User: The target is a DUF3072 domain-containing protein from Alphaproteobacteria.

Target sequence: MTDPNPKLDPDPPTNTEKDPADWVSGDDPMTGAQASYLKTLSEEVDEPSAFAADLSKAEASRRIDDLKGRLRAGG

Starting minibinder: SKELEKSLEELYEEMLKAFENIVKKNGKINVLVLVKFYDAMAKMVAELGPYYEKPYDEVIDKVWDKAMKEYKKANQ

Predicted starting complex, target first:
Amino acid sequence: MTDPNPKLDPDPPTNTEKDPADWVSGDDPMTGAQASYLKTLSEEVDEPSAFAADLSKAEASRRIDDLKGRLRAGG
Amino acid sequence: SKELEKSLEELYEEMLKAFENIVKKNGKINVLVLVKFYDAMAKMVAELGPYYEKPYDEVIDKVWDKAMKEYKKANQ
Repeated sequence: MTDPNPKLDPDPPTNTEKDPADWVSGDDPMTGAQASYLKTLSEEVDEPSAFAADLSKAEASRRIDDLKGRLRAGG
Repeated sequence: SKELEKSLEELYEEMLKAFENIVKKNGKINVLVLVKFYDAMAKMVAELGPYYEKPYDEVIDKVWDKAMKEYKKANQ
């Protein structure tokens, strides 16, 4: 089995999520999954303006994380 | 690799079947259950690291589209 990192470092892939800015494909357009998820979350927190159609993967992920935090705090 | 991609695809399809059954059996479900499903998919791809290939996005999109449709239908 090969570790994704060339060094045996358990922290980046398992204990913390990678920063979206560090993603290999972060500048690519957001995926259909990200778009539908972000739209659903924005409606759940009653802030539809948090959704935009032209986001990058990194930007969509950041907004998704923010909305997830709002859902948990609101709960 | 192609073998890992196929195994991940099969795992996601099994997760999708389980999710669909939960939704069909219970109907309206808390959005946080949906959040957990998305997180699990995203974390598996993140663990691939240097083995990640762009076709995994397409597998995720296909599986997620089905899961979201079932969620929305049940939660209308």

Every structure and effect here comes from computational prediction, not measurement.

Does changing binder Tyr38 to Phe, Asp39 to Leu and Ile60 to Thr weaken or strengthen binding?

Advisor: It weakens predicted binding. In the starting design, our reference, binder Tyr38 rests against target Tyr37, Asp39 forms a salt bridge with target Lys68, and Ile60 grazes target Ala33. The variant has no reliable placement, perhaps partly because leucine cannot pair with lysine's charge.

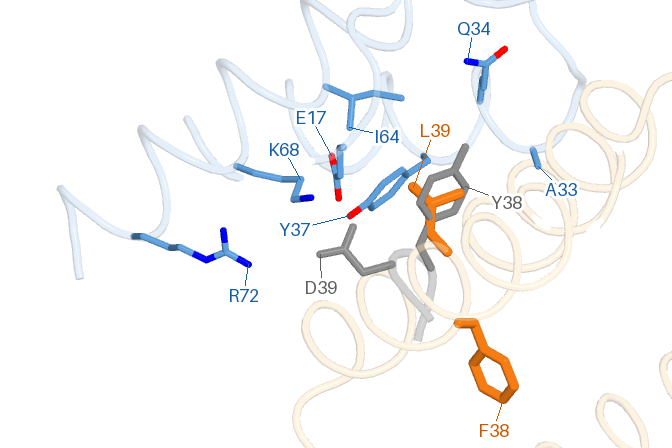
Tyr38 to Phe and Asp39 to Leu are overlaid on the reference pose, with old side chains gray, new ones orange and target residues, including Tyr37 and Lys68, blue. Here and below, any dashes link polar atoms that lie close in one sampled model; a bond that most other predictions lack is treated as absent in the text.

User: What would you expect from Leu34 to Asn, Tyr38 to Val and Lys72 to Asn?

Advisor: Probably weaker binding. Binder Leu34 and Lys72 only brush target Thr40 in the reference, while Tyr38 meets target Tyr37. The variant's pose is uncertain, and no single edit can be blamed.

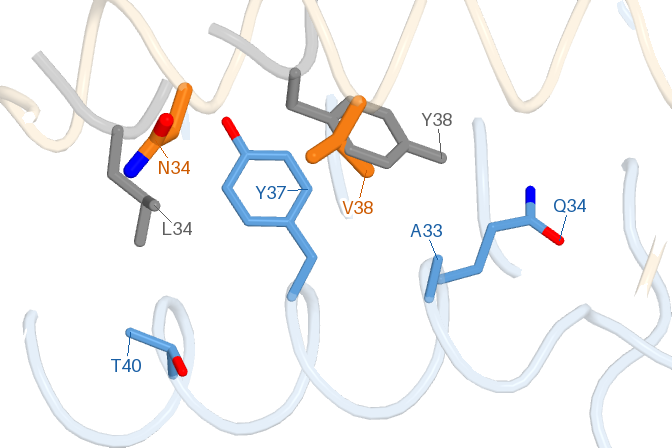
Tyr38 to Val and Leu34 to Asn appear with target Tyr37 and Thr40.

User: Judge Asp39 to His, Lys43 to His and Glu47 to Val: does binding drop?

Advisor: Yes, predicted binding drops, with no dependable pose. Of these helix 2 residues, only Asp39 has a steady partner, target Lys68, so losing its negative charge is a plausible cause.

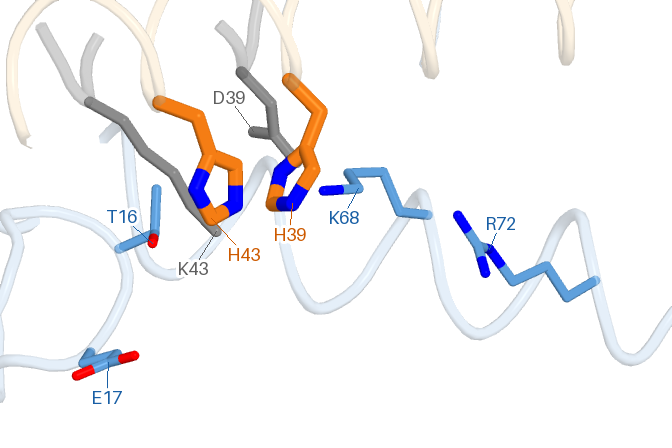
Asp39 to His and Lys43 to His appear with target Glu17, Lys68 and Arg72.

User: How do Leu32 to Glu, Asp57 to Lys and Asp61 to Asn alter recognition of the target?

Advisor: Predicted recognition worsens, and the placement becomes unclear. In the reference, binder Asp57 pairs with target Lys57, Asp61 hydrogen-bonds to the backbone of target Gly32 and Ala33, and Leu32 skims target Leu71 and Arg72. Putting lysine opposite lysine may turn attraction into repulsion.

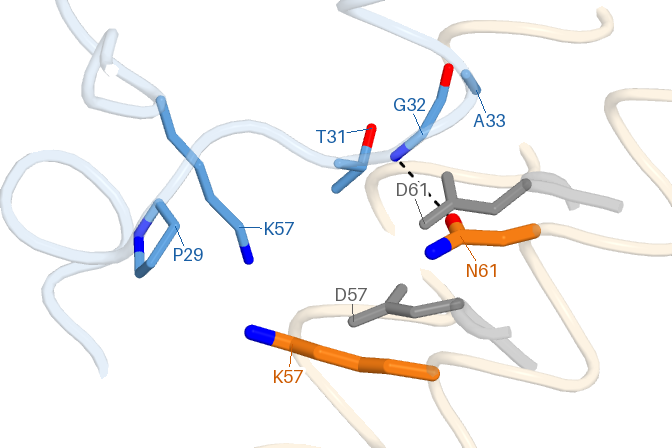
Asp61 to Asn and Asp57 to Lys appear with target Gly32, Ala33 and Lys57.

User: Does Leu32 to Pro with Asp57 to Ser weaken or strengthen binding?

Advisor: It weakens modelled binding, leaving no trustworthy pose. Serine cannot keep the salt bridge to target Lys57, and proline may distort the binder's helix 2. Either could be responsible.

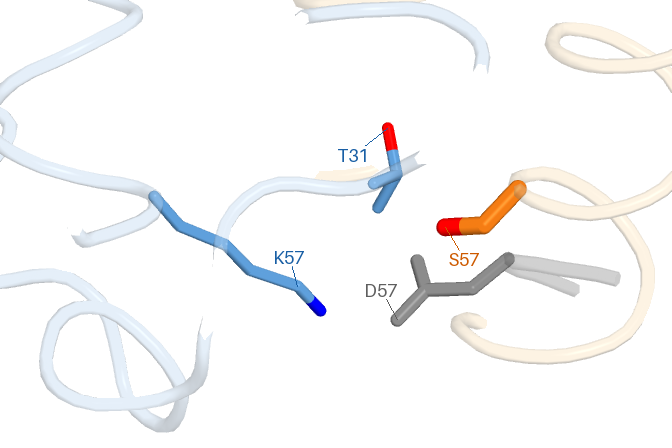
Asp57 to Ser is overlaid on the reference pose beside target Thr31 and Lys57.

User: What should Leu34 to Arg and Asp39 to Glu do to binding, if anything?

Advisor: They are expected to weaken it, and no clear pose emerges. Glutamate keeps the charge that pairs with target Lys68, so its extra length may fit poorly, or arginine may be unwelcome near target Thr40.

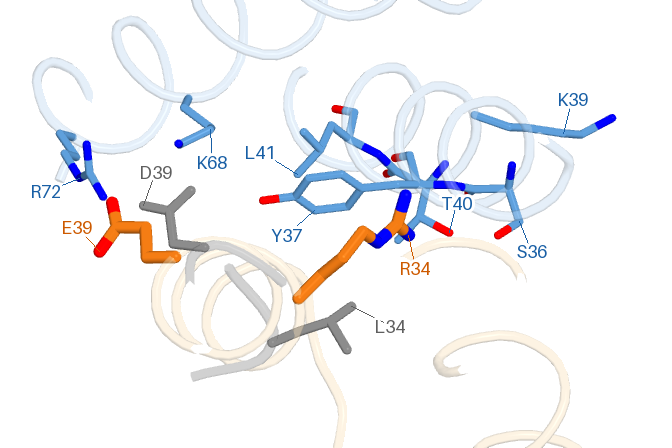
Asp39 to Glu and Leu34 to Arg are overlaid on the reference pose near target Tyr37, Thr40 and Lys68.

User: Judge Tyr38 to Ala with Gly49 to Ser: does binding drop?

Advisor: Yes, computed binding drops, and the pose is unresolved. Alanine removes the ring lying against target Tyr37. Binder Gly49 has no lasting target contact, but replacing a flexible glycine could strain its loop.

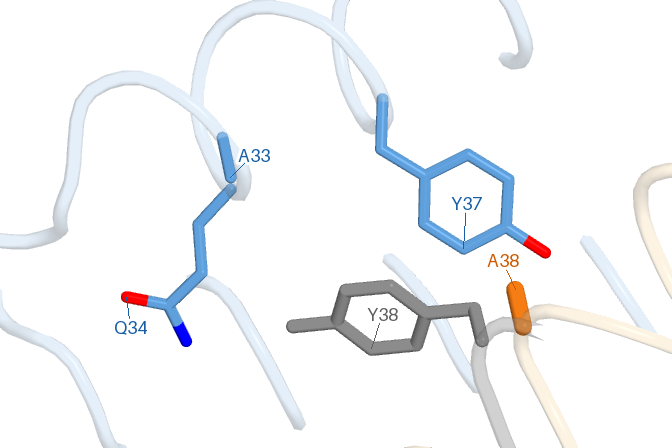
Tyr38 to Ala appears with target Ala33, Gln34 and Tyr37.

User: How do Glu10 to Lys and Ala46 to Asp alter recognition?

Advisor: Predicted recognition improves, and this variant becomes the reference. Neither position, in helices 1 and 2 respectively, steadily touches the target before or after. Binder Tyr38 gains contact with target Ala33, but the contacts do not explain how the edits help.

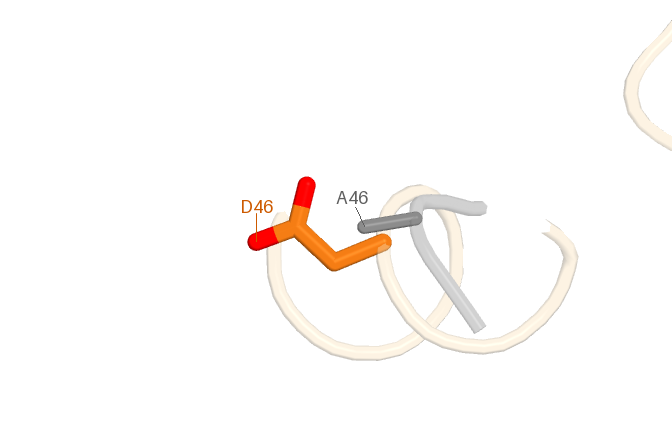
Ala46 to Asp is shown with no target residue close enough to draw.

User: Does Tyr38 to Val with Ala42 to Met weaken or strengthen binding?

Advisor: It strengthens predicted binding, so both edits join the reference. Binder Val38 keeps target Tyr37 but gives up Ala33, while Met42 has no steady partner. Binder Leu34 and Met68 now also meet Tyr37, and Trp64 reaches target Gln34, although Asp57 and Asp61 lose contact with target Thr31 and Gly32 respectively. Val38 also appears in an earlier, poorer variant, so its surroundings seem to matter.

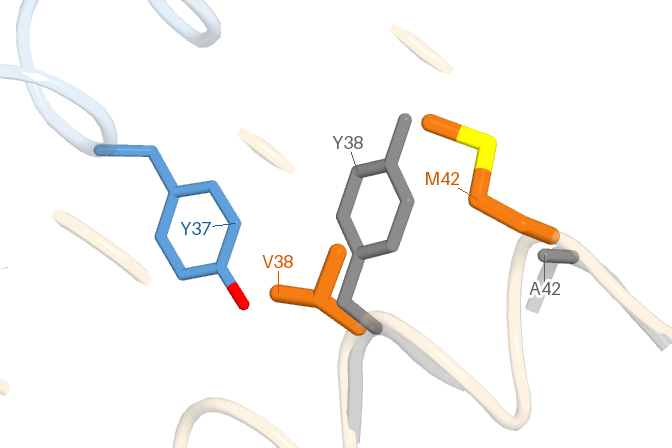
Tyr38 to Val and Ala42 to Met appear with target Tyr37, the old binder overlaid on the new pose.

User: What would you expect from Val31 to Thr and Leu34 to Ile?

Advisor: Probably weaker binding. Binder Val31 touches target Glu44 and Leu71, whereas the more polar threonine keeps only Glu44. Binder residue 34 moves from target Tyr37 to Thr40 and Glu44. The pose shifts, pulling binder Trp64 off target Ala33 and Gln34, losses that may outweigh new packing by binder Val35 and Met41.

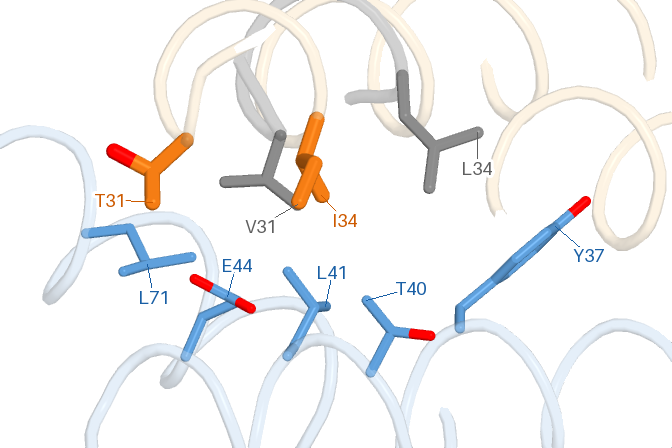
Val31 to Thr and Leu34 to Ile appear with target Tyr37, Thr40, Glu44 and Leu71.

User: Judge Pro55 to Glu, Asp65 to Tyr and Met68 to Asn: does binding drop?

Advisor: No, predicted binding climbs, making this the reference. Binder Asp65 hardly reaches target Ala33, but tyrosine covers both Ala33 and Ser36. Binder Asn68 stays against Ser36 and trades methionine's contact with target Tyr37 for hydrogen bonds to the Ser36 backbone and target Thr40. Among other gains, binder Tyr71 hydrogen-bonds to target Glu44. Binder position 55 has no steady partner, though removing proline may stabilise helix 3. Any of these edits could contribute.

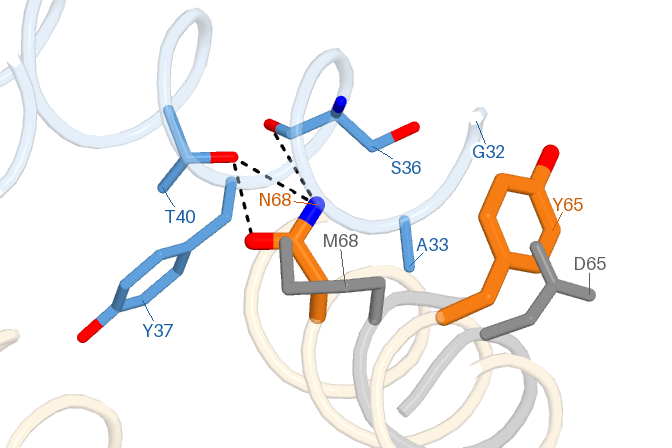
Met68 to Asn and Asp65 to Tyr appear with target Ala33, Ser36, Tyr37 and Thr40.

User: How do Leu34 to Trp and Lys72 to Glu alter recognition?

Advisor: Predicted recognition worsens sharply, with no credible pose. Tryptophan may be too bulky where leucine meets target Tyr37. Binder Lys72 lies against target Thr40 and pairs with target Glu43, so reversing its charge probably introduces repulsion.

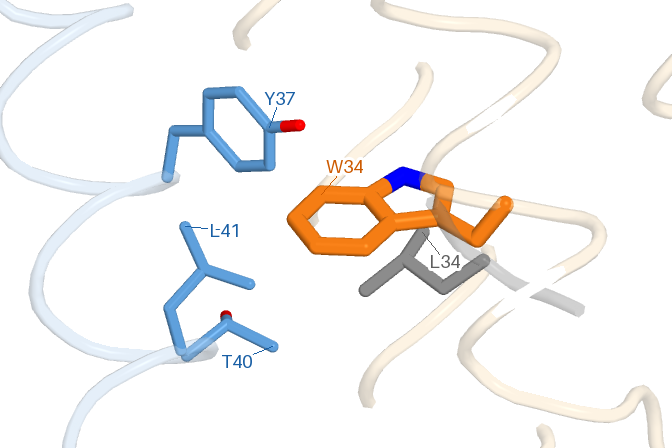
Leu34 to Trp appears with target Tyr37, Thr40 and Leu41.

User: Do Phe37 to Leu, Val38 to Tyr and Asn68 to Met weaken or strengthen binding?

Advisor: They strengthen modelled binding and enter the reference. Binder position 37 has no steady contact either way, Tyr38 still meets target Tyr37, and Met68 only grazes target Ser36 and Thr40, without asparagine's hydrogen bonds.

The pose shifts: binder Glu53 pairs with target Lys57, Asp57 touches target Thr31, and Val35 moves from target Lys68 to Tyr37, while binder Leu32 and Leu34 lose packing. The benefit may lie in this overall rearrangement.

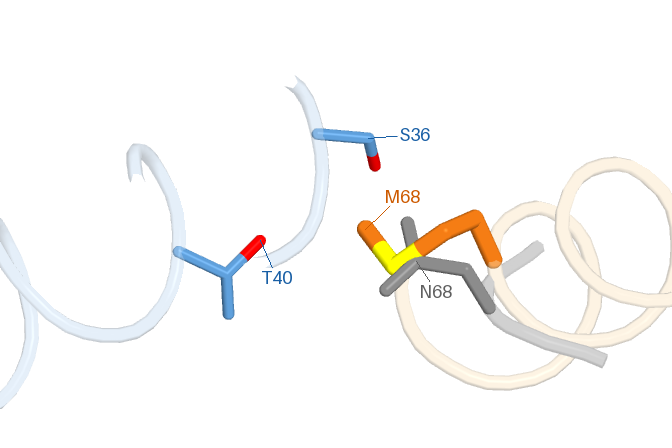
Asn68 to Met appears with target Ser36 and Thr40, the old binder overlaid on the new pose.

User: What would you expect from Val31 to Ile, Val35 to Glu and Met68 to Gln?

Advisor: Much weaker binding is predicted. Binder Ile31 retains target Glu44 and Leu71, Glu35 forms salt bridges with target Lys68 and Arg72, and Gln68 hydrogen-bonds to target Ser36 and Thr40. But the pose shifts, separating binder residue 35 from target Tyr37, Glu53 from target Lys57, and Tyr71 from target Thr40. The new polar contacts may not repay the lost packing and the cost of shedding water.

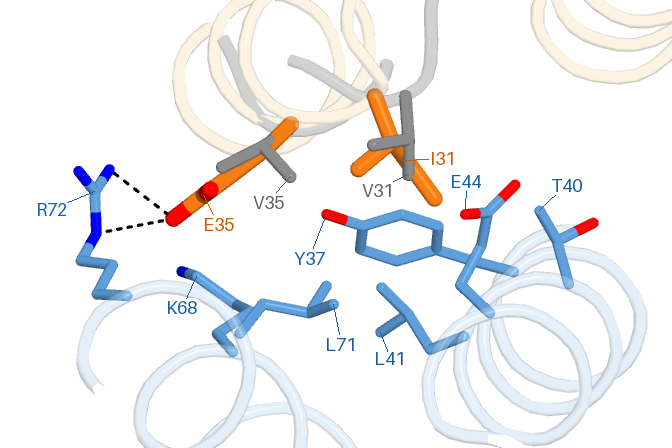
Val35 to Glu and Val31 to Ile appear with target Tyr37, Glu44, Lys68, Leu71 and Arg72.

User: Judge Val31 to Ala, Leu34 to Ala and Glu53 to Ala: does binding drop?

Advisor: Yes, predicted binding drops steeply, with no reliable pose. Alanine offers less nonpolar surface where binder Val31 meets target Glu44 and Leu71, and where Leu34 brushes target Tyr37 and Thr40. It also cannot replace Glu53's salt bridge to target Lys57. These losses may add up.

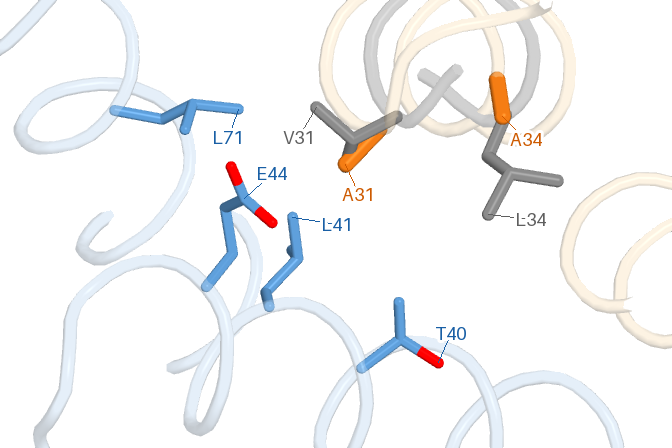
Val31 to Ala and Leu34 to Ala are overlaid on the reference pose near target Thr40, Glu44 and Leu71.

User: How do Leu48 to His and Lys54 to Asn alter recognition?

Advisor: Predicted recognition is about unchanged, so the reference stays. Neither position steadily contacts the target in the reference or the variant. Binder Glu53 loses its salt bridge to target Lys57, suggesting that this pairing is dispensable.

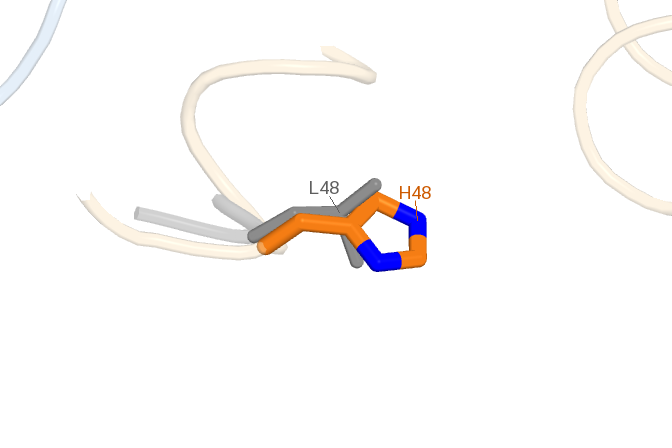
Leu48 to His is shown with the old binder overlaid on the new pose and no target residue near enough to draw.

User: Which design is best overall, and what does this target want from a binder?

Advisor: The current reference is best, with far better predicted binding than the start. It carries Glu10 to Lys, Phe37 to Leu, Ala42 to Met, Ala46 to Asp, Pro55 to Glu and Asp65 to Tyr.

Final sequence: SKELEKSLEKLYEEMLKAFENIVKKNGKINVLVLVKLYDAMMKMVDELGPYYEKEYDEVIDKVWYKAMKEYKKANQ

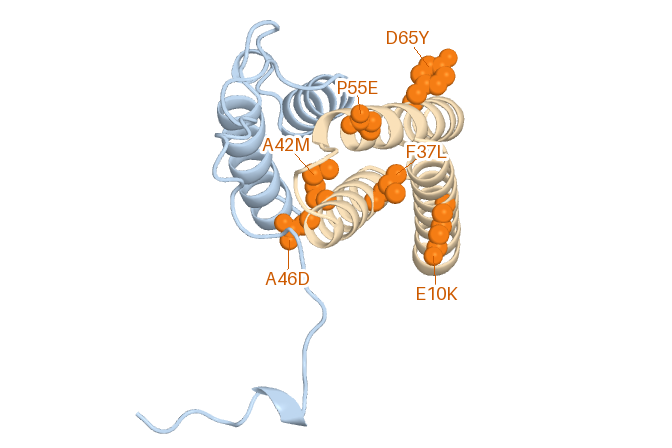
The final complex shows the target in pale blue and the binder in pale orange, with side chains that differ from the start as orange spheres.

The predictions favor a nonpolar patch around target Tyr37, supplied by binder Val35, Tyr38 and Trp64, with valine also workable at 38 in one setting. Trp64 also covers target Ala33 and hydrogen-bonds to target Ser36. Binder Val31 extends the packing to target Glu44 and Leu71, and Tyr71 to target Thr40.

Around that patch, they favor acidic binder side chains: Asp39 for target Lys68, Asp57 and less critically Glu53 for target Lys57, and Asp61 for the backbone of target Ala33.

They disfavor variants that replace binder Asp39, Asp57, Val31 or Leu34, put a charge at 35, or reverse Lys72's charge, and extra polar contacts alone do not assure improvement. Because every variant combines edits, each position's preference remains an inference.